Tuning an antibody Fv against a plant pentatricopeptide repeat protein

The target is a pentatricopeptide repeat-containing protein from flowering plants (Mesangiospermae), possibly a single domain of it: MELQGFKPDRVAFIAVLTACRHGGLVREGMELFGQMKKSYGVDPEIDHYHCMVDLLARCGHHKEAEKMIAIMPFPPNALIWRSFLEGCRRHKTTEYQALGLTQLTNN

The starting binder is an antibody Fv: VH: QVQLVQSGGGVVQPGRSLKLSCLASGYTVEIYYMNWVKQRPGRGLEWIGRIDMDDGDTHYNQDFKDRFTISRDKSKNTLYLQMNSLRPEDTAVYYCARMLNAALIDWGQGTLVTVSS VL: DIQMTQSPSTLSASVGDRVTITCKASENINYRLSWYQQKPGKAPKLLIYGISTLQTGVPSRFSGSGSGTDFTLTISSLQPDDFATYYCGQMSSSSGTFGQGTKVEVK

The two are predicted to dock like this:
Amino acid sequence: MELQGFKPDRVAFIAVLTACRHGGLVREGMELFGQMKKSYGVDPEIDHYHCMVDLLARCGHHKEAEKMIAIMPFPPNALIWRSFLEGCRRHKTTEYQALGLTQLTNN
Amino acid sequence: QVQLVQSGGGVVQPGRSLKLSCLASGYTVEIYYMNWVKQRPGRGLEWIGRIDMDDGDTHYNQDFKDRFTISRDKSKNTLYLQMNSLRPEDTAVYYCARMLNAALIDWGQGTLVTVSS
Amino acid sequence: DIQMTQSPSTLSASVGDRVTITCKASENINYRLSWYQQKPGKAPKLLIYGISTLQTGVPSRFSGSGSGTDFTLTISSLQPDDFATYYCGQMSSSSGTFGQGTKVEVK
């Protein structure tokens, strides 16, 4: 979606990323997230990161979800780790399940 | 077990170049930013820059951007610091470090670089 | 260009003392504040990230507090192992700055 003549804010991005999450639109979500700072000057916040982690984990992109958790500039909260773990359980990705459980039990 | 093993230091003359290495193991290297940090003898810590080990994207402290280049070899899980036109004030211990959640969670052992005639 | 101003530069203390070190950022750094410990001849070690979250294995006598631009590291009861130099730092994907350091010495 091109936002010509329009400067999206934090709320607009959460709405678009939420739509990507509901639609399983991994490529589109990753592209939009990457453009937030570079193209629109909007710093991603914890809710934007959570949407991306949930999208990636639900769609089986566990390495990308783990990277999203690692690069966020703040401590991940329990909701983020639970979304990651639920995605791992759904896809039976044992190595990432252990990571998620360790992080939840340490917090 | 996370390990960051550094190499490539030594004594060099002013105006010369040196390339430092940092070999990473014990984690999925490609998902983390890796960093270089300088510490002059008896002085504090100074961030040089970081690299995304996945795509090679870099950002630098402005003070180092002209003479220092950070690179990586993804297949070897190795981070590099290319230092050019070395000066006596570049004499320092250089650390590589892994970034997690805006913090440097793991550090290499440090590599001493001495620039003297 | 974010400056981190740390005080005091040197602090003399005895075992059992409560030690407080302060760090001031030149602008709001949100949660991007971390504390490091360094002993002579060794690499720095992460103590605290996200202002107040203790890294795994760090003793509970260490605590972090603050918000926005003003931050504090506290050691509630100094132990012999705690004589070291301490650094605050702010880190992101596009910047990084450390305070000048605080050397905690035997009184």
């Amino acid at each position: 979606m091109e936002l010509q003549g329009f400067k999206p804010d934090r709320v607009a991005f959460i709405a678009v990323l939420t739509a990507c999450r509901h639609g399983g639109l991994v490529r589109e979500g990753m592209e939009l997230f990457g453009q937030m700072k570079k193209s629109y000057g909007v710093d991603p916040e914890i809710d934007h990161y959570h949407c991306m982690v949930d999208l990636l984990a639900r769609c089986g992109h566990h390495k990308e979800a783990e990277k999203m958790i690692a690069i966020m500039p703040f401590p991940p909260n329990a909701l983020i780790w639970r979304s990651f773990l639920e995605g791992c359980r759904r896809h039976k990705t044992t190595e990432y399940q252990a990571l998620g459980l360790t992080q939840l039990t340490n917090n | 077990q996370v390990q960051l093993v550094q190499s490539g230091g030594g004594v060099v003359q002013p105006g010369r170049s040196l390339k430092l290495s940092c070999l990473a193991s014990g984690y999925t290297v490609e998902i983390y930013y890796m960093n270089w940090v300088k510490q002059r003898p008896g002085r504090g810590l100074e961030w040089i820059g970081r690299i995304d080990m996945d795509d090679g994207d870099t950002h630098y402290n402005q003070d180092f951007k002209d003479r220092f280049t950070i690179s990586r070899d993804k297949s070897k899980n190795t981070l590099y610091l290319q230092m050019n036109s070395l000066r006596p004030e570049d004499t320092a211990v250089y650390y590589c470090a892994r970034m997690l959640n805006a913090a440097l969670i793991d550090w290499g052992q440090g590599t001493l670089v001495t620039v003297s005639s | 260009d974010i400056q981190m101003t740390q005080s005091p530069s040197t602090l003399s203390a005895s075992v059992g003392d409560r030690v407080t070190i302060t760090c001031k950022a030149s602008e709001n750094i949100n949660y991007r504040l971390s504390w490091y410990q360094q002993k002579p001849g060794k690499a720095p070690k992460l103590l605290i990230y996200g202002i107040s979250t203790l890294q795994t294995g760090v003793p509970s006598r260490f605590s972090g507090s603050g918000s926005g631009t003003d931050f504090t590291l506290t050691i509630s009861s100094l132990q012999p192992d705690d004589f070291a130099t301490y650094y605050c730092g702010q880190m992101s994907s596009s910047s990084g700055t450390f305070g000048q350091g605080t050397k905690v010495e035997v009184k």

The Fv sits on a target helix bearing Lys63, Glu66, Lys67, Ile69, Ala70 and Ile71, and on the loop that follows, Met72 to Pro76. Binder residues are labelled VH or VL, and unlabelled residues belong to the target. Numbering is sequential along each chain, not by an antibody scheme. All structures and binding outcomes here are computed predictions, and none comes from an assay.

1. VH Tyr32 rests against Ala70, and VH Asp52 forms a salt bridge with Lys67. What happens with aspartate in place of VH Tyr32 and glutamine in place of VH Asp52? Result: A large predicted loss against the starting design, with no reliable bound structure. Losing the ring, the charge pair or both could be responsible.

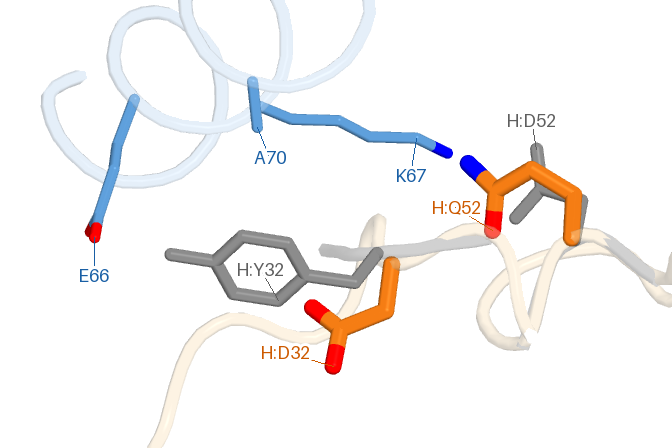
Aspartate at VH 32 and glutamine at VH 52 are overlaid on the earlier pose near Glu66, Lys67 and Ala70, with old side chains gray, new ones orange and target residues blue. In every panel, a dashed line is a polar contact in that particular model; only those that persist from model to model count as bonds in the text.

2. VH Thr28 has no steady contact, while VH Leu100 touches Ala70. What about aspartate in place of each? Result: This design ranks far worse than the start and cannot be placed confidently. A charge beside nonpolar Ala70 may be costly, though neither mutation is tested alone.

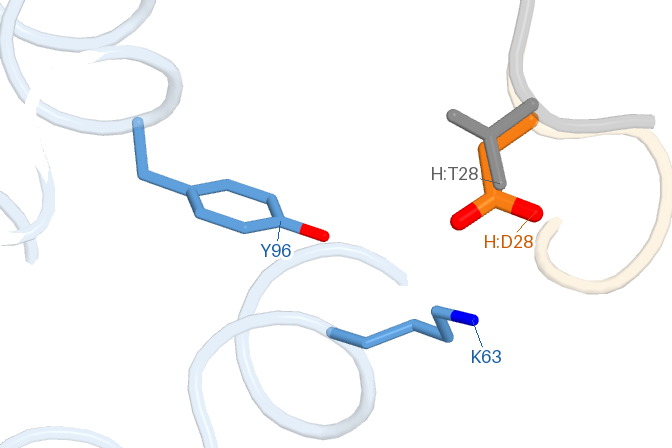
Aspartate at VH 28 is overlaid on the earlier pose near Lys63 and Tyr96.

3. VH Ile31 lies against Lys63, Glu66 and Lys67, and VL Tyr31 against Phe74. How does the Fv fare with valine in place of VH Ile31 and glutamate in place of VL Tyr31? Result: The pair is predicted to improve binding, and both carry forward in the best design so far. Valine keeps the same partners, and glutamate meets Pro75. The Fv shifts so that VH Thr28 reaches Lys63 and hydrogen-bonds to Glu66, which VH Tyr32 now also touches. VH Leu100 loosens from Ala70, and VH Asn101 loses its bonds to the Ile69 and Ala70 backbone. A closer fit around Glu66 may explain the gain, but neither mutation can be credited alone.

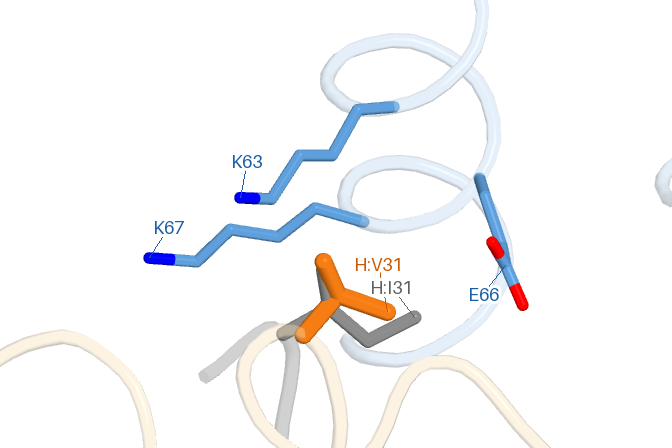
Valine at VH 31 is shown with Lys63, Glu66 and Lys67.

4. VH Asn101 now touches Pro76 and hydrogen-bonds to Gln103, while VL Glu31 touches Pro75. What follows from isoleucine in place of VH Asn101 and alanine in place of VL Glu31? Result: The design is expected to be a far weaker binder than the best design so far, and no dependable pose emerges. Isoleucine's side chain cannot hydrogen-bond, a plausible cause, although the alanine may contribute.

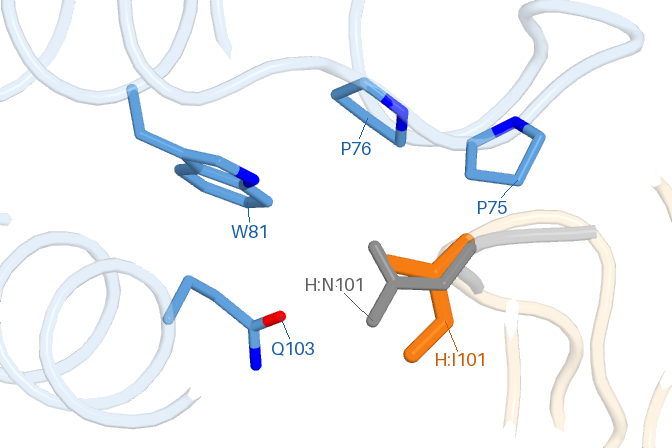
Isoleucine at VH 101 is overlaid on the earlier pose near Pro75, Pro76, Trp81 and Gln103.

5. VH Ala102 sits against Phe74 and Pro75. What does tyrosine in place of VH Ala102 do? Result: It is expected to hurt. The ring meets Pro73, and VH Asn101 trades Gln103 for the Ile69 and Ala70 backbone, while VH Tyr33 leaves Ile71 and VH Asp54 stops packing against Lys67. The extra bulk may disturb the fit along the helix.

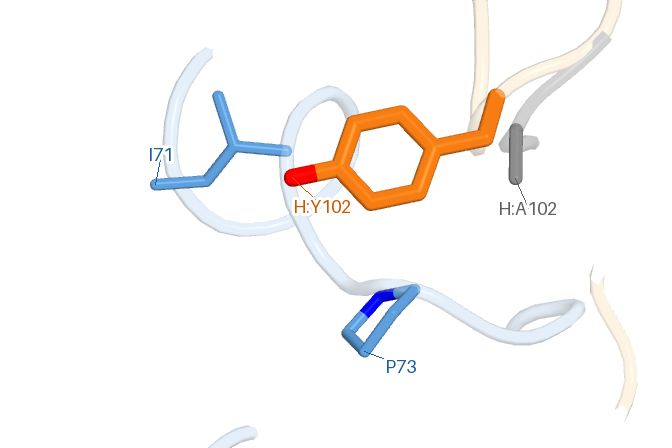
Tyrosine at VH 102 appears with Ile71 and Pro73.

6. VH Thr28 touches Lys63 and bonds to Glu66, whereas VH Met99 only grazes Ala70. What about tyrosine in place of VH Thr28 and isoleucine in place of VH Met99? Result: The combination ranks far worse. Tyrosine turns to Glu95 and Tyr96, hydrogen-bonding to the former, and isoleucine still only grazes Ala70. The new partners may be poor substitutes for the old, though either mutation could be at fault.

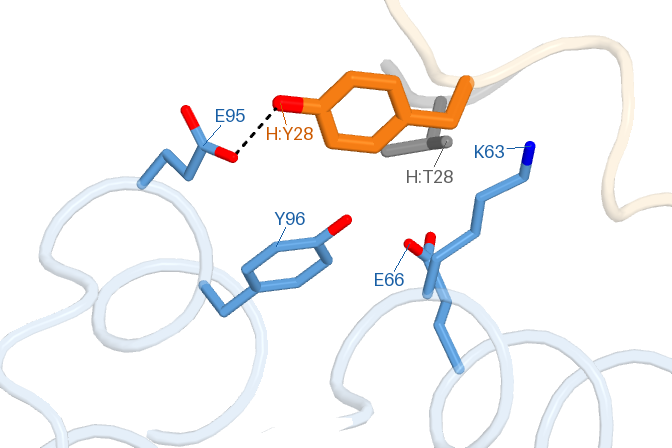
Tyrosine at VH 28 is shown with Lys63, Glu66, Glu95 and Tyr96.

7. VL Glu31 contacts Pro75. How does valine in place of VL Glu31 compare? Result: Predicted binding is about the same, so glutamate stays. Valine meets Phe74 in a shifted pose, where VH Asn101 regains the Ile69 and Ala70 backbone but loses Gln103. Such gains and losses may cancel.

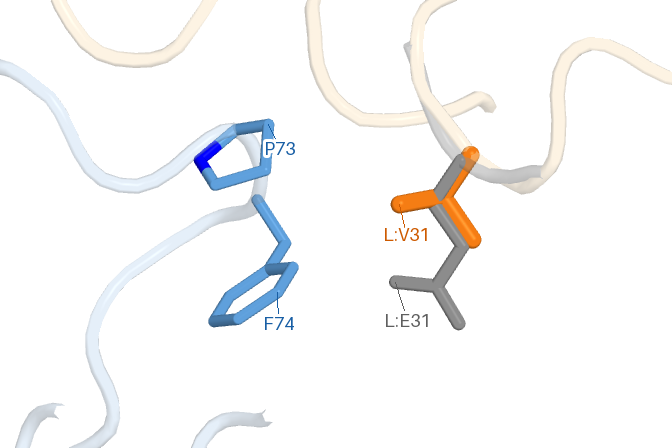
Valine at VL 31 appears with Pro73 and Phe74.

8. VH Asn101 contacts Pro76 and Gln103. What happens with glutamate in place of VH Asn101? Result: This is predicted to impair binding severely, leaving no trustworthy pose. A longer, charged side chain probably fits poorly so near the target's backbone carbonyls.

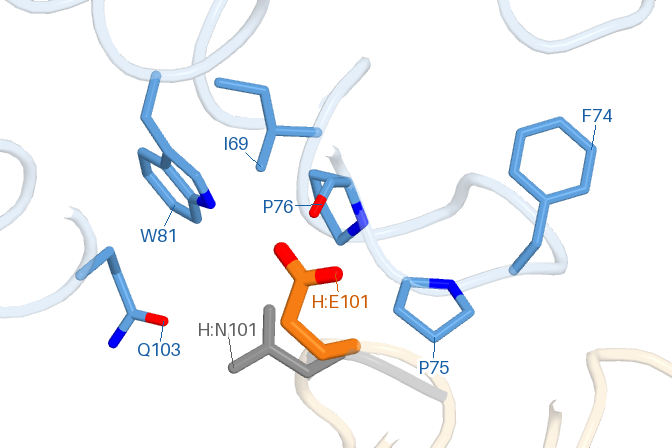
Glutamate at VH 101 is overlaid on the earlier pose near Ile69, Pro76, Trp81 and Gln103.

9. What about arginine in place of VH Asn101, at that same spot by Pro76 and Gln103? Result: A predicted loss. Arginine keeps Pro76 and makes a backbone-to-backbone bond with Ala70, but the Fv shifts. VH Thr28 and VH Tyr33 lose their helix contacts, and VH Lys74 approaches the like-charged Lys63. The position seems to suit a small, neutral amide.

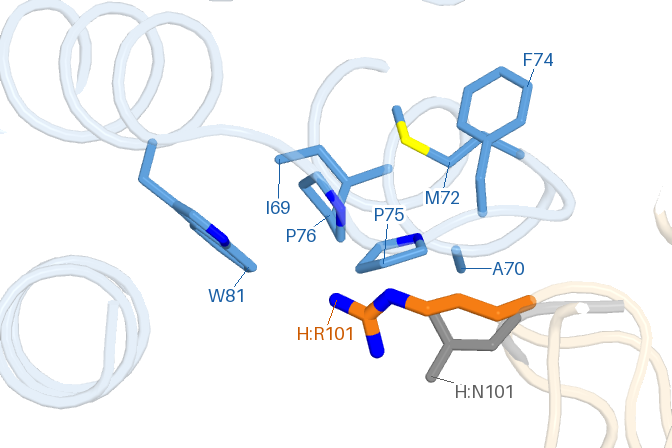
Arginine at VH 101 is shown with Ile69, Ala70, Met72 and Pro76.

10. VH Glu30 forms a salt bridge with Lys63. What does arginine in place of VH Glu30 do? Result: The design ranks worse. Two positive charges now sit close together, so repulsion probably replaces attraction.

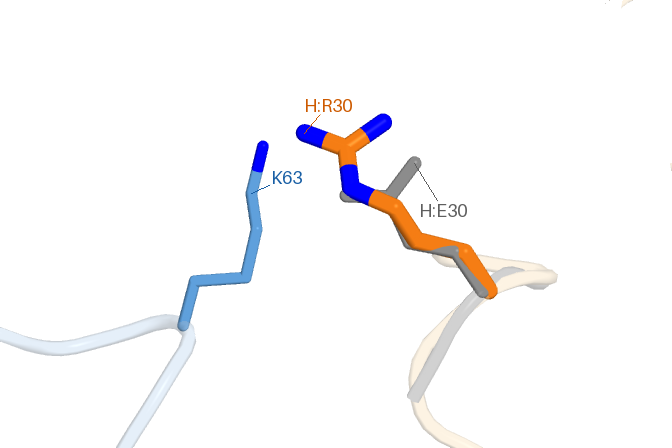
Arginine at VH 30 appears with Lys63.

11. VH Tyr32 hydrogen-bonds to Glu66 and lies against both it and Ala70. How does arginine in place of VH Tyr32 fare? Result: It is expected to hurt badly, and the Fv has no reliable placement. Arginine could in principle pair with Glu66, but this result and design 1 suggest that the ring's packing matters more than charge.

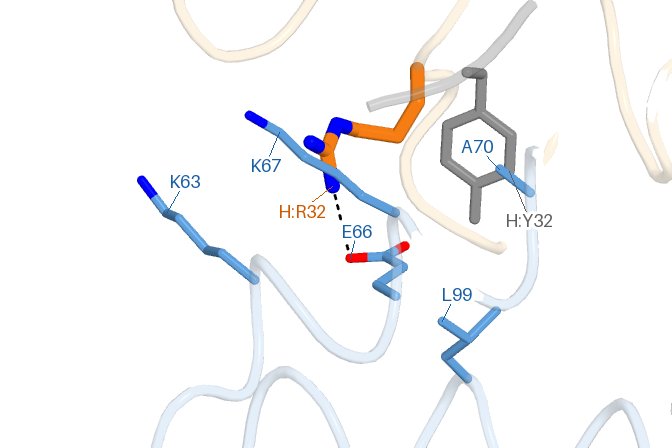
Arginine at VH 32 is shown with Lys63, Glu66, Lys67 and Ala70.

12. Back at the contact with Pro75, what about phenylalanine in place of VL Glu31? Result: The ranking is essentially unchanged, and glutamate again stays. The ring meets Phe74, and the contacts rearrange much as with valine, while VH Thr28 also loses its Glu66 bond. This position appears to accept very different side chains.

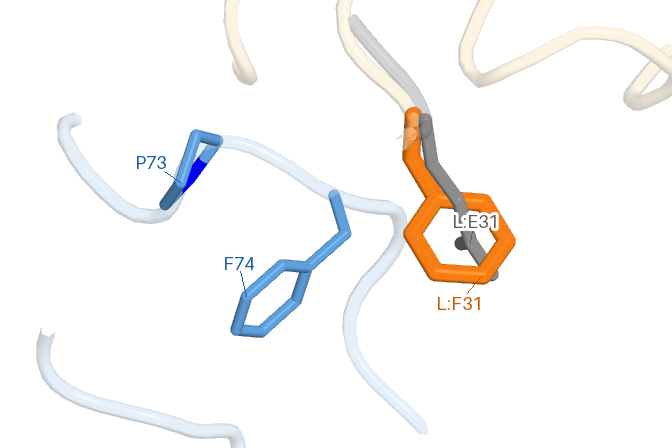
Phenylalanine at VL 31 appears with Pro73 and Phe74.

13. The framework residue VL Tyr49 only brushes Gln103, Asn106 and Asn107. What follows from glutamate in place of VL Tyr49? Result: A large predicted loss. Glutamate just grazes Pro75, and such faint contacts do not explain the drop.

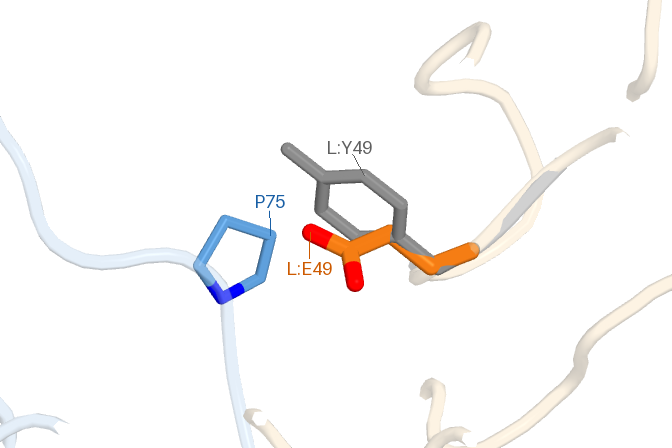
Glutamate at VL 49 is shown with Pro75.

14. VH Val31 nestles among Lys63, Glu66 and Lys67, and VH Tyr33 touches Ile71. What happens with tyrosine in place of VH Val31 and tryptophan in place of VH Tyr33? Result: The design is expected to be a much weaker binder, with no convincing bound structure. Both side chains grow, and either may crowd the helix.

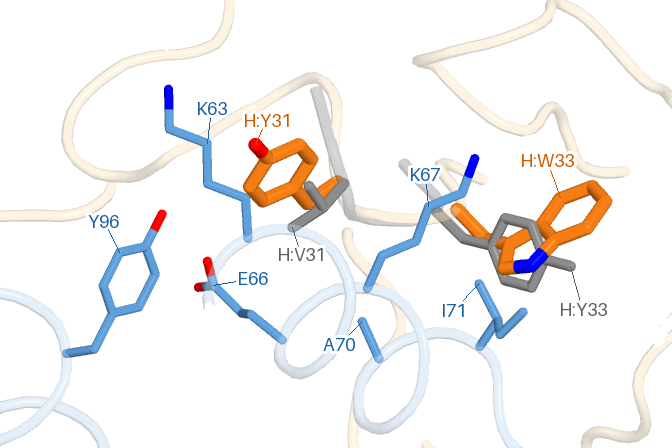
Tyrosine at VH 31 and tryptophan at VH 33 appear with Lys63, Glu66, Lys67 and Ile71.

15. VH Thr28 engages Lys63 and Glu66. How does isoleucine in place of VH Thr28 compare? Result: It is predicted to impair binding. Isoleucine leaves both partners for Tyr96, and VH Asp54 stops packing against Lys67. Design 12 loses the Glu66 bond without penalty, so the added bulk or the lost Lys63 contact may matter more.

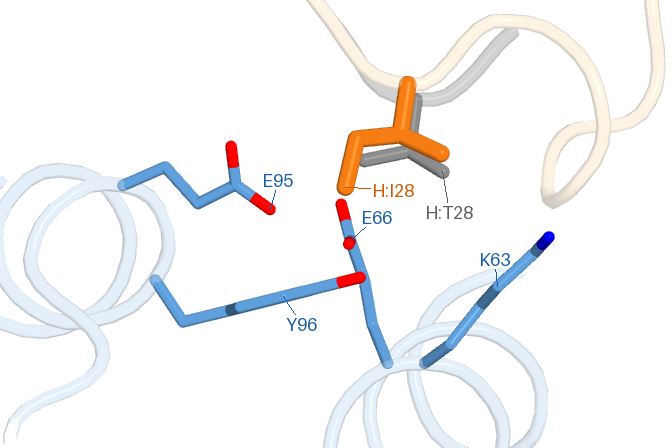
Isoleucine at VH 28 is shown with Lys63, Glu66, Glu95 and Tyr96.

16. VH Leu100 only skims Ile69, Ala70, Trp81 and Gln103. What does isoleucine in place of VH Leu100 do? Result: A predicted gain, making this the best design so far. Isoleucine settles against Ala70, and in the shifted pose VH Asn101 bonds to the backbone of Ile69, Ala70 and Met72. Its Gln103 bond goes, as do VH Thr28's bond to Glu66 and VH Asp54's packing against Lys67. Branching nearer the backbone may seat the VH loop better. The Ile69 and Ala70 bonds alone seem insufficient, since they also return in designs 5, 7 and 12.

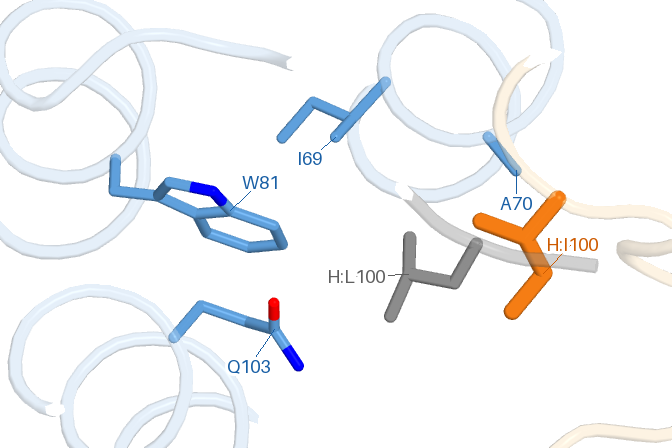
Isoleucine at VH 100 appears with Ile69, Ala70, Trp81 and Gln103.

17. VH Ile105 makes no lasting contact with the target. What about lysine in place of VH Ile105? Result: The mutation is expected to help, and it is kept. Lysine has no steady partner either, so the contacts leave the gain unexplained.

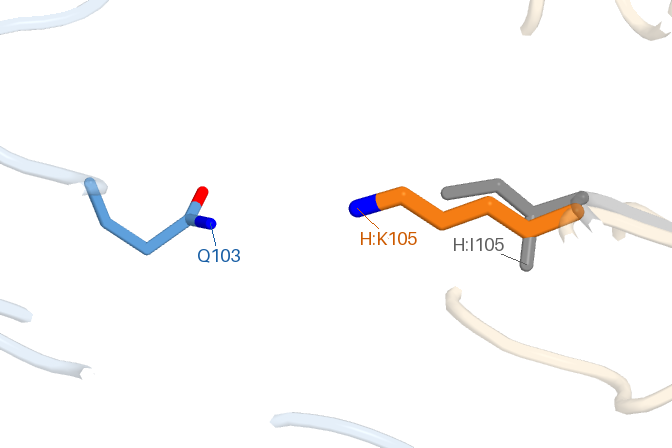
Lysine at VH 105 is shown with Gln103.

Design 17 is the best overall. It carries VH Val31, VH Ile100, VH Lys105 and VL Glu31, ranks far better than the start, and has a confidently predicted interface: VH: QVQLVQSGGGVVQPGRSLKLSCLASGYTVEVYYMNWVKQRPGRGLEWIGRIDMDDGDTHYNQDFKDRFTISRDKSKNTLYLQMNSLRPEDTAVYYCARMINAALKDWGQGTLVTVSS VL: DIQMTQSPSTLSASVGDRVTITCKASENINERLSWYQQKPGKAPKLLIYGISTLQTGVPSRFSGSGSGTDFTLTISSLQPDDFATYYCGQMSSSSGTFGQGTKVEVK

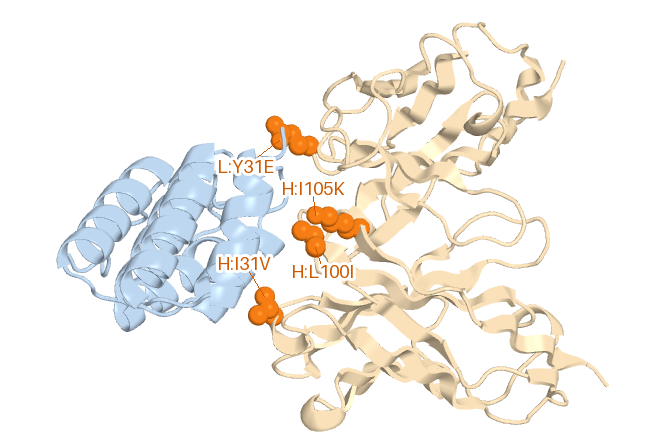
The final complex shows the target in pale blue, the binder in pale orange and the side chains that differ from the start as orange spheres.

Along the target helix, the predictions favor acids facing the lysines: VH Glu30 for Lys63 and probably VH Asp52 for Lys67. They also favor compact side chains at VH 28 and 31, with tyrosines at VH 32 and 33 covering Glu66, Ala70 and Ile71, though VH 31, 33 and 52 are only changed in pairs.

Where the helix runs into the loop, they favor isoleucine at VH 100 against Ala70, asparagine at VH 101 bonding to the target backbone, and a small residue at VH 102 beside Pro73. Tyrosine at VL 49, which ends up against Pro75, is also preferred, as is lysine at VH 105 for unclear reasons, while VL 31 is tolerant. The predictions argue against a positive charge facing Lys63, charged side chains at VH 32, VH 101 or VL 49, and extra bulk at VH 28 or 102.